The target is the nickel-responsive transcriptional regulator NikR from Methylocystis.

Target sequence: MSSERSGHLNHRLTISVDDQFIRALQAYMKARRYAGVSEAIRDLAWRAFMEVEIAVSEDEKCMAALAYAYDFKTRNLASRLSGLYAESELVVSVSKSQSSARKFVEVAILKGQRKDVEQFAKKILAERGVTDGQLSLFRI

Starting minibinder sequence: NVEIFVPLSEEEARFLKAAARRRLRRLRRAAGEEEEDDDAADSEAAVNQALVEGVAEQLLRELGFSADVRLEALEDESQ

Predicted starting complex, target first:
Amino acid sequence: MSSERSGHLNHRLTISVDDQFIRALQAYMKARRYAGVSEAIRDLAWRAFMEVEIAVSEDEKCMAALAYAYDFKTRNLASRLSGLYAESELVVSVSKSQSSARKFVEVAILKGQRKDVEQFAKKILAERGVTDGQLSLFRI
Amino acid sequence: NVEIFVPLSEEEARFLKAAARRRLRRLRRAAGEEEEDDDAADSEAAVNQALVEGVAEQLLRELGFSADVRLEALEDESQ
Repeated sequence: MSSERSGHLNHRLTISVDDQFIRALQAYMKARRYAGVSEAIRDLAWRAFMEVEIAVSEDEKCMAALAYAYDFKTRNLASRLSGLYAESELVVSVSKSQSSARKFVEVAILKGQRKDVEQFAKKILAERGVTDGQLSLFRI
Repeated sequence: NVEIFVPLSEEEARFLKAAARRRLRRLRRAAGEEEEDDDAADSEAAVNQALVEGVAEQLLRELGFSADVRLEALEDESQ
């Protein structure tokens, strides 16, 4: 049976932690009602590195502004970003401005459940050549 | 110590590695270190450590602690 290649978890983050961290993590998981450690760590990592405000619950519909910069001479980046936007139903609008001789700044307005908006943002900001990413969430 | 394994998609792995590299560059700049090469490869170990430290800091922040907790303890000891 040949496999389909969508959404597979084929990478692993390994962290080594002491008992104090484990107790803190367990308290955090209970407070936020996470079902598993992996989910909690992924969310902590996302928040740590995106500095995302969490005023909107995970399943709540929201609007968002995803802002980032990129070097337009990065090979295939514009087409990769365009492909990601075309695959998504979350995108309301995209504004693009040239900020310097080599860089664009883009702001995408997104609408959907927070979890879906954040997943889309992760895809965009993971692209090689995208920098200075910021995601702002707004309750609706 | 206990090891925790966190499965990630390819996109999640790329995002976290890129974000950890950005964090390393910010920390080096704040420390006054000279930036020799924008494309200089950080060691995989340094990137991984920055990722772990970021997660740990975020966990403490979510529980109402801060990195300052350790600094307060050191200042009490020395002063």

All structures and effects on binding described here are computed estimates that have not been tested experimentally.

The first trial made F5→Y + P7→D + A45→P + L74→I in the binder. F5 had rested against target R12 and T14, and P7 against target L9, with a backbone hydrogen bond to target R42. A45 and L74 had no lasting contacts. The variant outperformed the start in silico and became the best design so far. Y5 and D7 kept the old contacts, while D7 added a salt bridge to target R12 and a backbone hydrogen bond to target S38. I74 reached target I15. An acid beside the target's arginines was a plausible gain, though no mutation was isolated.

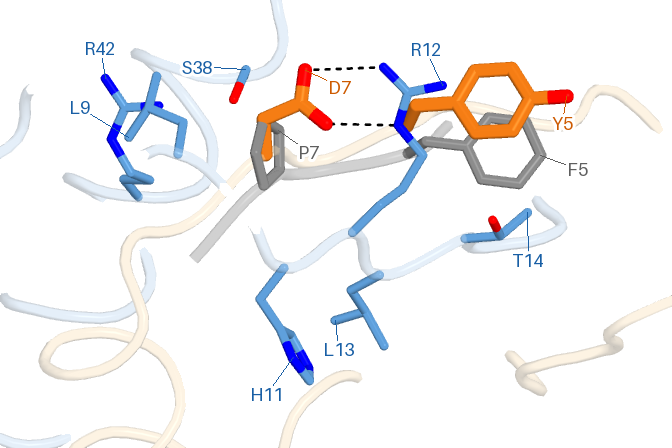
P7→D and F5→Y near target R12, T14, S38 and R42, with old side chains gray, new ones orange and target residues blue. In every panel, a dashed line is a polar contact in that particular model; the description keeps to bonds found in a majority of the models.

Trial 2 tried D7→N + L59→M + E77→D. D7 held the salt bridge to target R12, helical L59 lay among target F21, A24, L25, Y28 and L44, and E77 was free of the target. This was a far poorer predicted binder, with no reliable pose from which to read contacts. Losing the charge or disturbing the hydrophobic fit could each have been responsible.

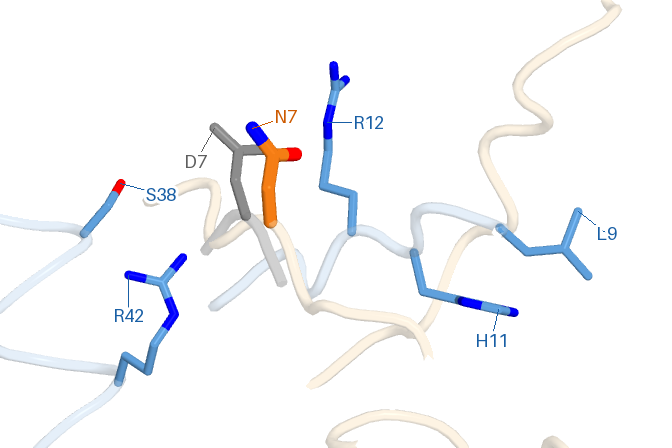
D7→N beside target L9, R12, S38 and R42.

In trial 3, E3→Q + E12→K changed a strand residue lying against target T14 and a helix residue salt-bridged to target R42. The pair underperformed badly in silico, and its placement was uncertain. Lysine at binder position 12 may have turned attraction to that arginine into repulsion.

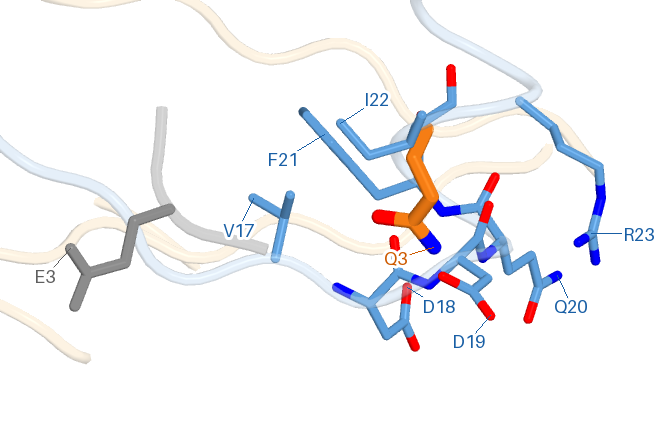
E3→Q, laid onto the earlier pose, with target V17 through R23.

Trial 4 combined E3→L + E11→S + A40→L. E3 touched target T14, E11 hydrogen-bonded to target Q119 and met K123, and A40 had no steady partner. The result was a better predicted binder, and all three mutations were kept. L3 settled against target S16, S11 only grazed target A126, and L40 made no lasting contact. Leucine may have suited the face of the paired strands, and the E11 contacts appeared dispensable.

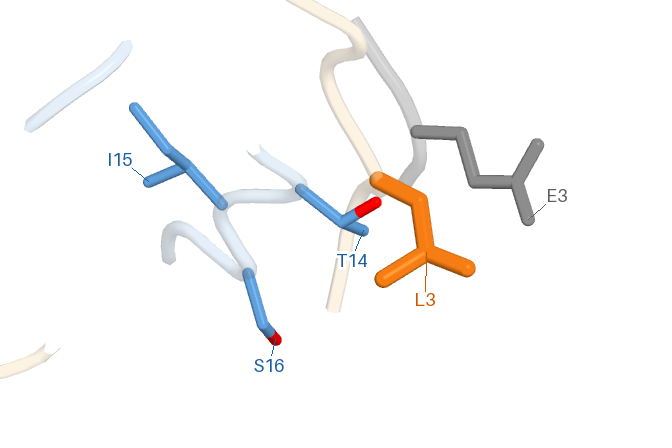
E3→L alongside target T14, I15 and S16.

Trial 5 introduced V2→Y + R14→W + L59→V. V2 paired its backbone with target V17, R14 brushed target A126, and L59 filled the hydrophobic patch around target F21. Predicted binding was much poorer. In a shifted pose, Y2 added a hydrogen bond to target D19 and contact with I22, while W14 found no partner. V59 lost the patch, probably because valine was too short to fill it.

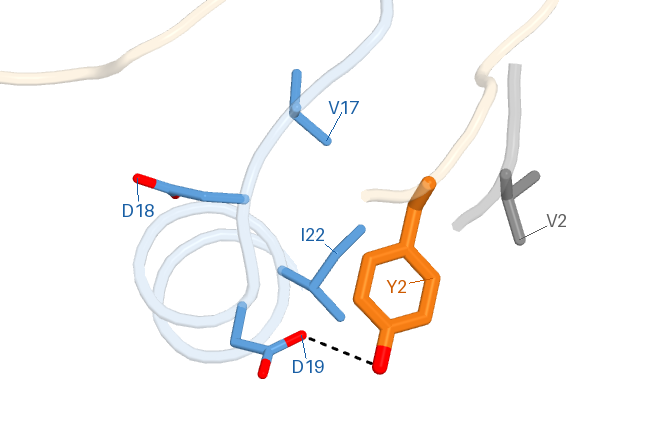
V2→Y near target V17, D19 and I22.

Next came V2→E + E12→D + K17→Q + E77→A in trial 6. V2 was paired with target V17, E12 lightly touched target R42 and W46 in this model, and the other two had no steady contacts. The combination underperformed in silico. E2 kept the pairing and reached target I22, but the pose moved, and binder L16 and A20 lost target A45 and F49. An acid near target D18 and D19 may have been unfavorable.

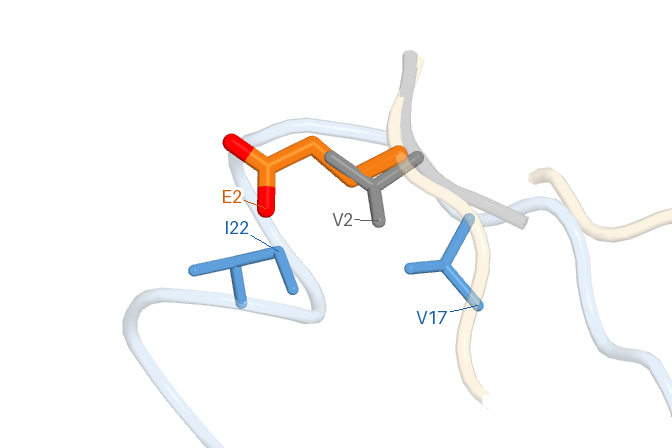
V2→E with target V17 and I22.

Trial 7 made V2→R + E77→A, again changing the partner of target V17 and an unengaged loop residue. It outperformed the best design so far in silico and replaced it. R2 kept the pairing and touched target I22, while A77 formed a backbone hydrogen bond with target R12. Since E77→A also appeared in trial 6, the contrast suggested that arginine suited this acidic neighborhood better than glutamate, although that trial carried other changes too.

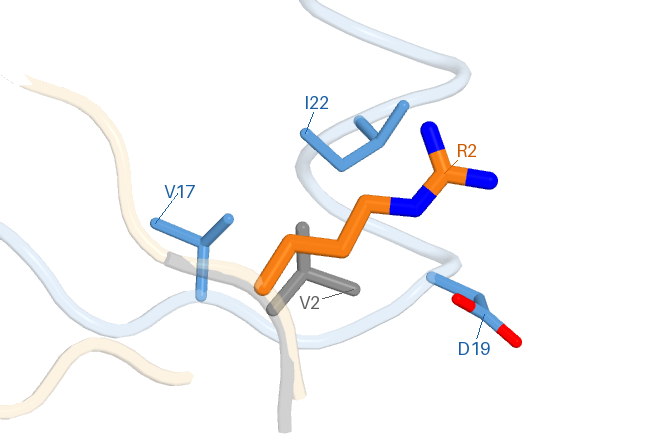
V2→R near target V17, D19 and I22.

Trial 8 tested L8→S + L59→I + I74→S. L8 paired with target N10 and H11 and leaned on R42, L59 occupied its patch, and I74, in the binder's second strand, paired with target T14. The variant was a poorer predicted binder. S8 kept its backbone bonds but lost target R42, I59 lost target F21, and S74 disengaged. Reduced hydrophobic burial was a likely cause.

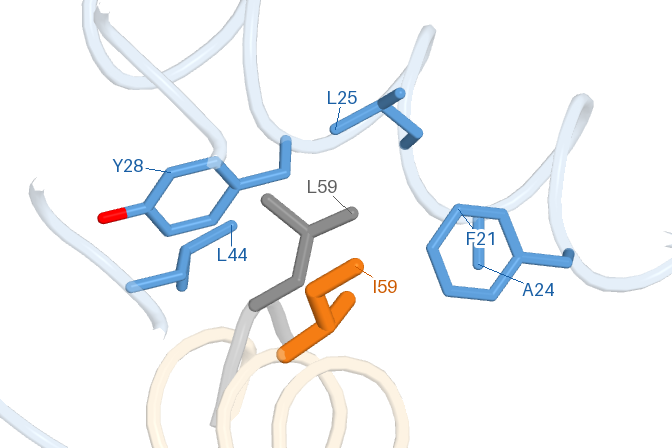
L59→I among target F21, A24, L25, Y28 and L44.

In trial 9, K17→R + F65→G altered two residues without steady target contacts. The variant performed about the same in silico and was not kept. R17 hydrogen-bonded to target H11, and G65 skimmed target D18, Q20 and F21. The pose shifted, and gains and losses elsewhere may have canceled.

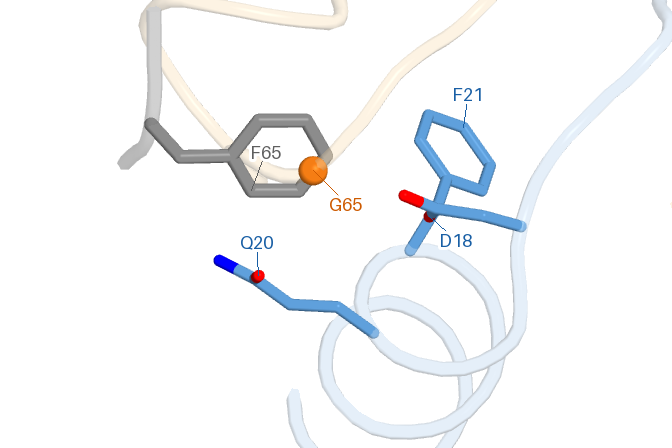
F65→G near target D18, Q20 and F21, with the old binder laid onto the new pose.

Trial 10 paired A50→V + S66→P. Helical A50 just reached target F49, while S66 sat in a loop without target contacts. This design was a better predicted binder and was carried forward. V50 now rested on target F49, binder E72 paired with target D18, and binder I4 and A73 met target F21. Valine plausibly covered more of the F49 ring, and proline may have stiffened the loop leading toward the second strand.

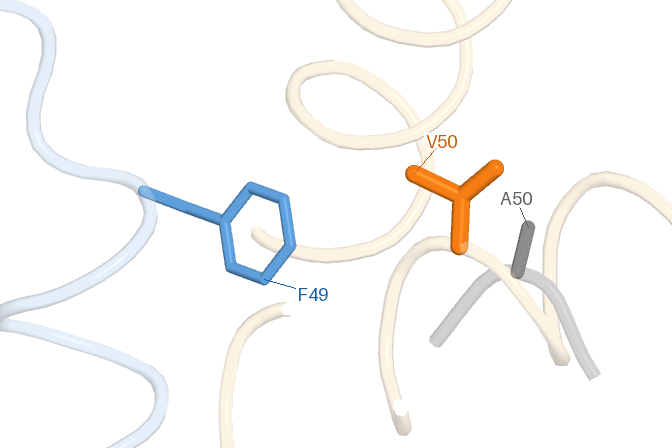
A50→V next to target F49.

Trial 11 brought R2→T + S9→I + A19→R. R2 paired with target V17, S9 touched target H8, and A19 lay against target F49. In silico, the variant underperformed. T2 kept the pairing, and R19 gained a salt bridge to target E51 and hydrogen bonds to the target backbone. However, I9 left target H8, and binder I4 lost target F21 and I22. The new polar bonds apparently did not make up for the lost packing.

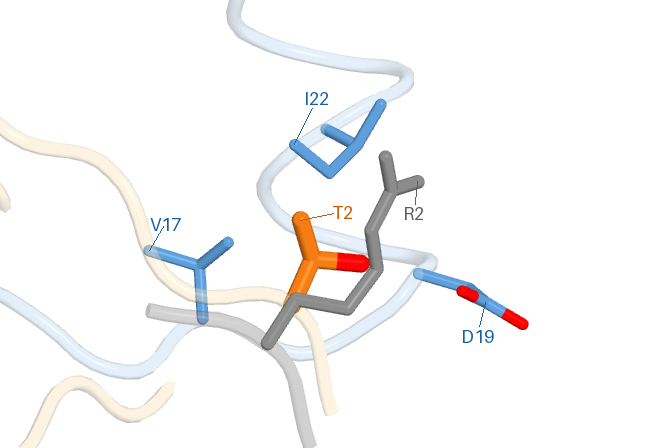
R2→T near target V17, D19 and I22.

Trial 12 made L3→E + E72→D. L3 touched target S16, and E72 bonded through its backbone to target D18 despite their like charges. A poorer predicted binder resulted. E3 only grazed the target strand and D72 lost contact, suggesting that both binder strands were less well seated.

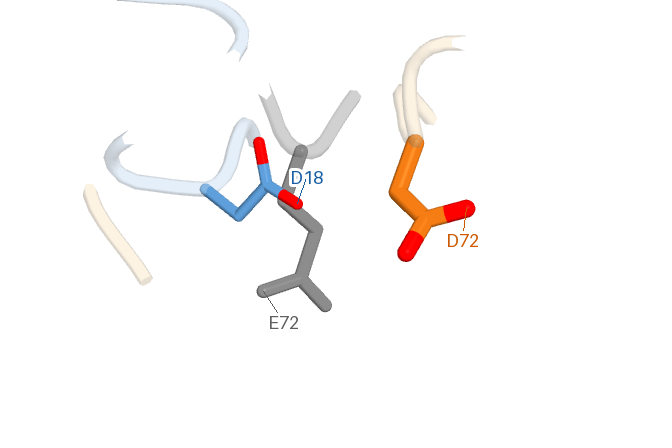
E72→D beside target D18.

In trial 13, Y5→L + A20→G + L51→V shrank three side chains. Y5 covered target R12 and T14, A20 met target F49, and L51 bridged target L13 and F49. The design underperformed in silico. L5 retained its partners, but G20 and V51 hardly reached theirs, which probably loosened the grip on target F49.

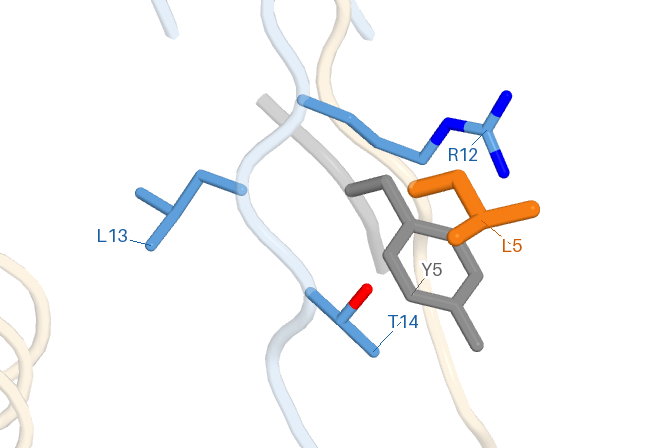
Y5→L over target R12, L13 and T14.

Trial 14 combined N1→R + L8→H + L59→W + I74→T. N1 hydrogen-bonded to target S16, L8 leaned on target R42, L59 filled its patch, and I74 now paired with target S16. It was a much poorer predicted binder. R1, H8 and W59 preserved their partners, but T74 lost its pairing. Crowding by tryptophan was possible, though the contacts did not fully explain so large a drop.

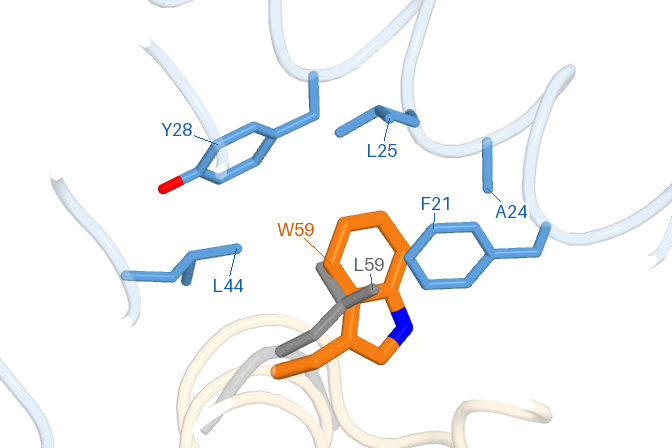
L59→W among target F21, A24, L25, Y28 and L44, with the old binder laid onto the new pose.

Trial 15 tried R2→K + F15→L + R22→A. R2 paired with target V17, F15 lay against target W46 and G133, and R22 brushed target E51. These mutations underperformed in silico. K2 kept the pairing, A22 touched nothing, and L15 traded its partners for target L125. Binder L16 also lost target F49, so the aromatic ring may have helped seat this helix.

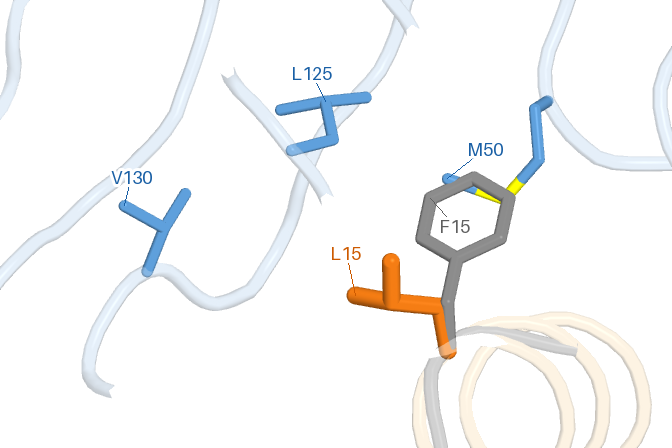
F15→L near target M50, L125 and V130, with the old binder laid onto the new pose.

Trial 16 made L3→Q + D7→L, replacing the contact with target S16 and the acid bridged to target R12. The variant fell far behind in silico. Q3 moved to target T14, while L7 still touched target R12 but lost the salt bridge and the backbone bond to target R42. Together with trial 2, this pointed to the value of a negative charge at binder position 7.

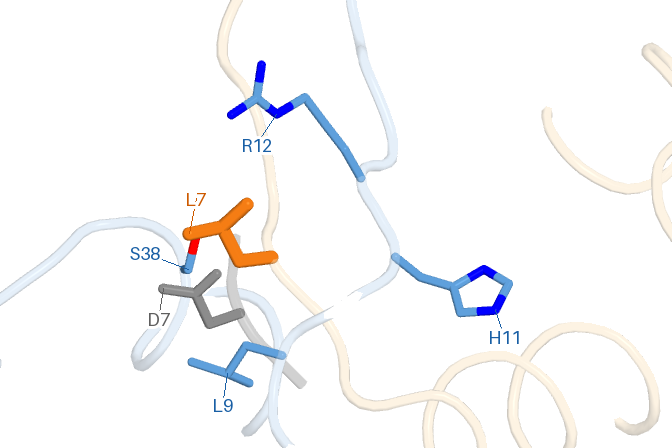
D7→L beside target L9, H11, R12 and S38.

Trial 17 introduced R23→S + L51→V + V69→I. R23 lay on target F49 and hydrogen-bonded to the backbone of target A48, L51 bridged target L13 and F49, and V69 grazed target Q20. This was a far poorer predicted binder. I69 gained contact with target Q20 and F21, but S23 and V51 pulled back from target F49. As in trial 13, uncovering that ring was the likely cost.

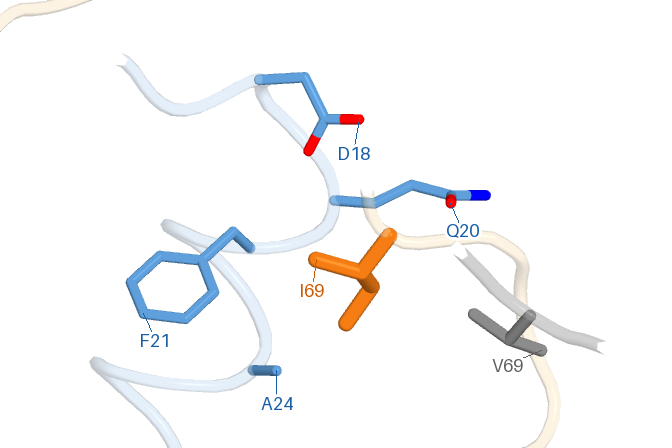
V69→I near target D18, Q20, F21 and A24, with the old binder laid onto the new pose.

The best design overall came from trial 10, carrying V2→R + E3→L + F5→Y + P7→D + E11→S + A40→L + A50→V + A45→P + S66→P + L74→I + E77→A. It far outperformed the start in silico, with a confidently modeled interface.

Final sequence: NRLIYVDLSESEARFLKAAARRRLRRLRRAAGEEEEDDDLADSEPAVNQVLVEGVAEQLLRELGFPADVRLEAIEDASQ

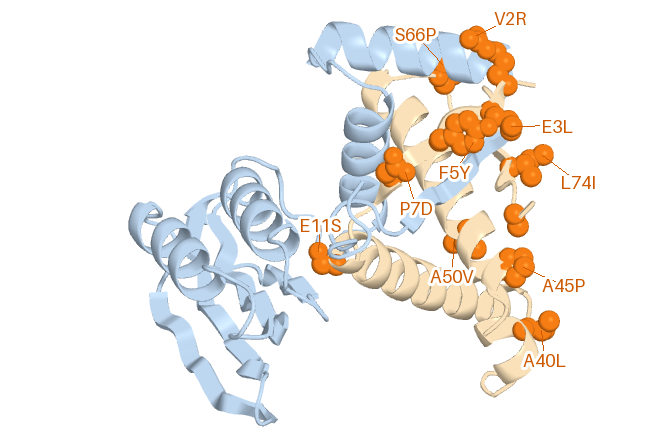
The final complex, with the target pale blue, the binder pale orange and side chains that differ from the start as orange spheres.

The predictions favored a binder that flanked the target's H11–V17 strand with backbone pairing on both sides, through binder positions 2, 4, 6 and 8 and positions 72, 74 and 76. Along these strands they favored arginine at 2, hydrophobic residues at 3, 8 and 74, and aspartate at 7 for target R12. In the helices, they favored an acid at 12 near target R42, an aromatic ring at 15 against target W46, and leucine at 59 in the patch around target F21. Target F49 was best kept covered by binder A20, R23, V50 and L51.

The changes to avoid, judged from combined mutations, were removing the charge at binder position 7, reversing it at 12, placing small polar residues at 74, reshaping L59, and shortening the side chains around target F49. Extra hydrogen bonds or salt bridges did not rescue predicted binding when that packing or the strand pairing was lost.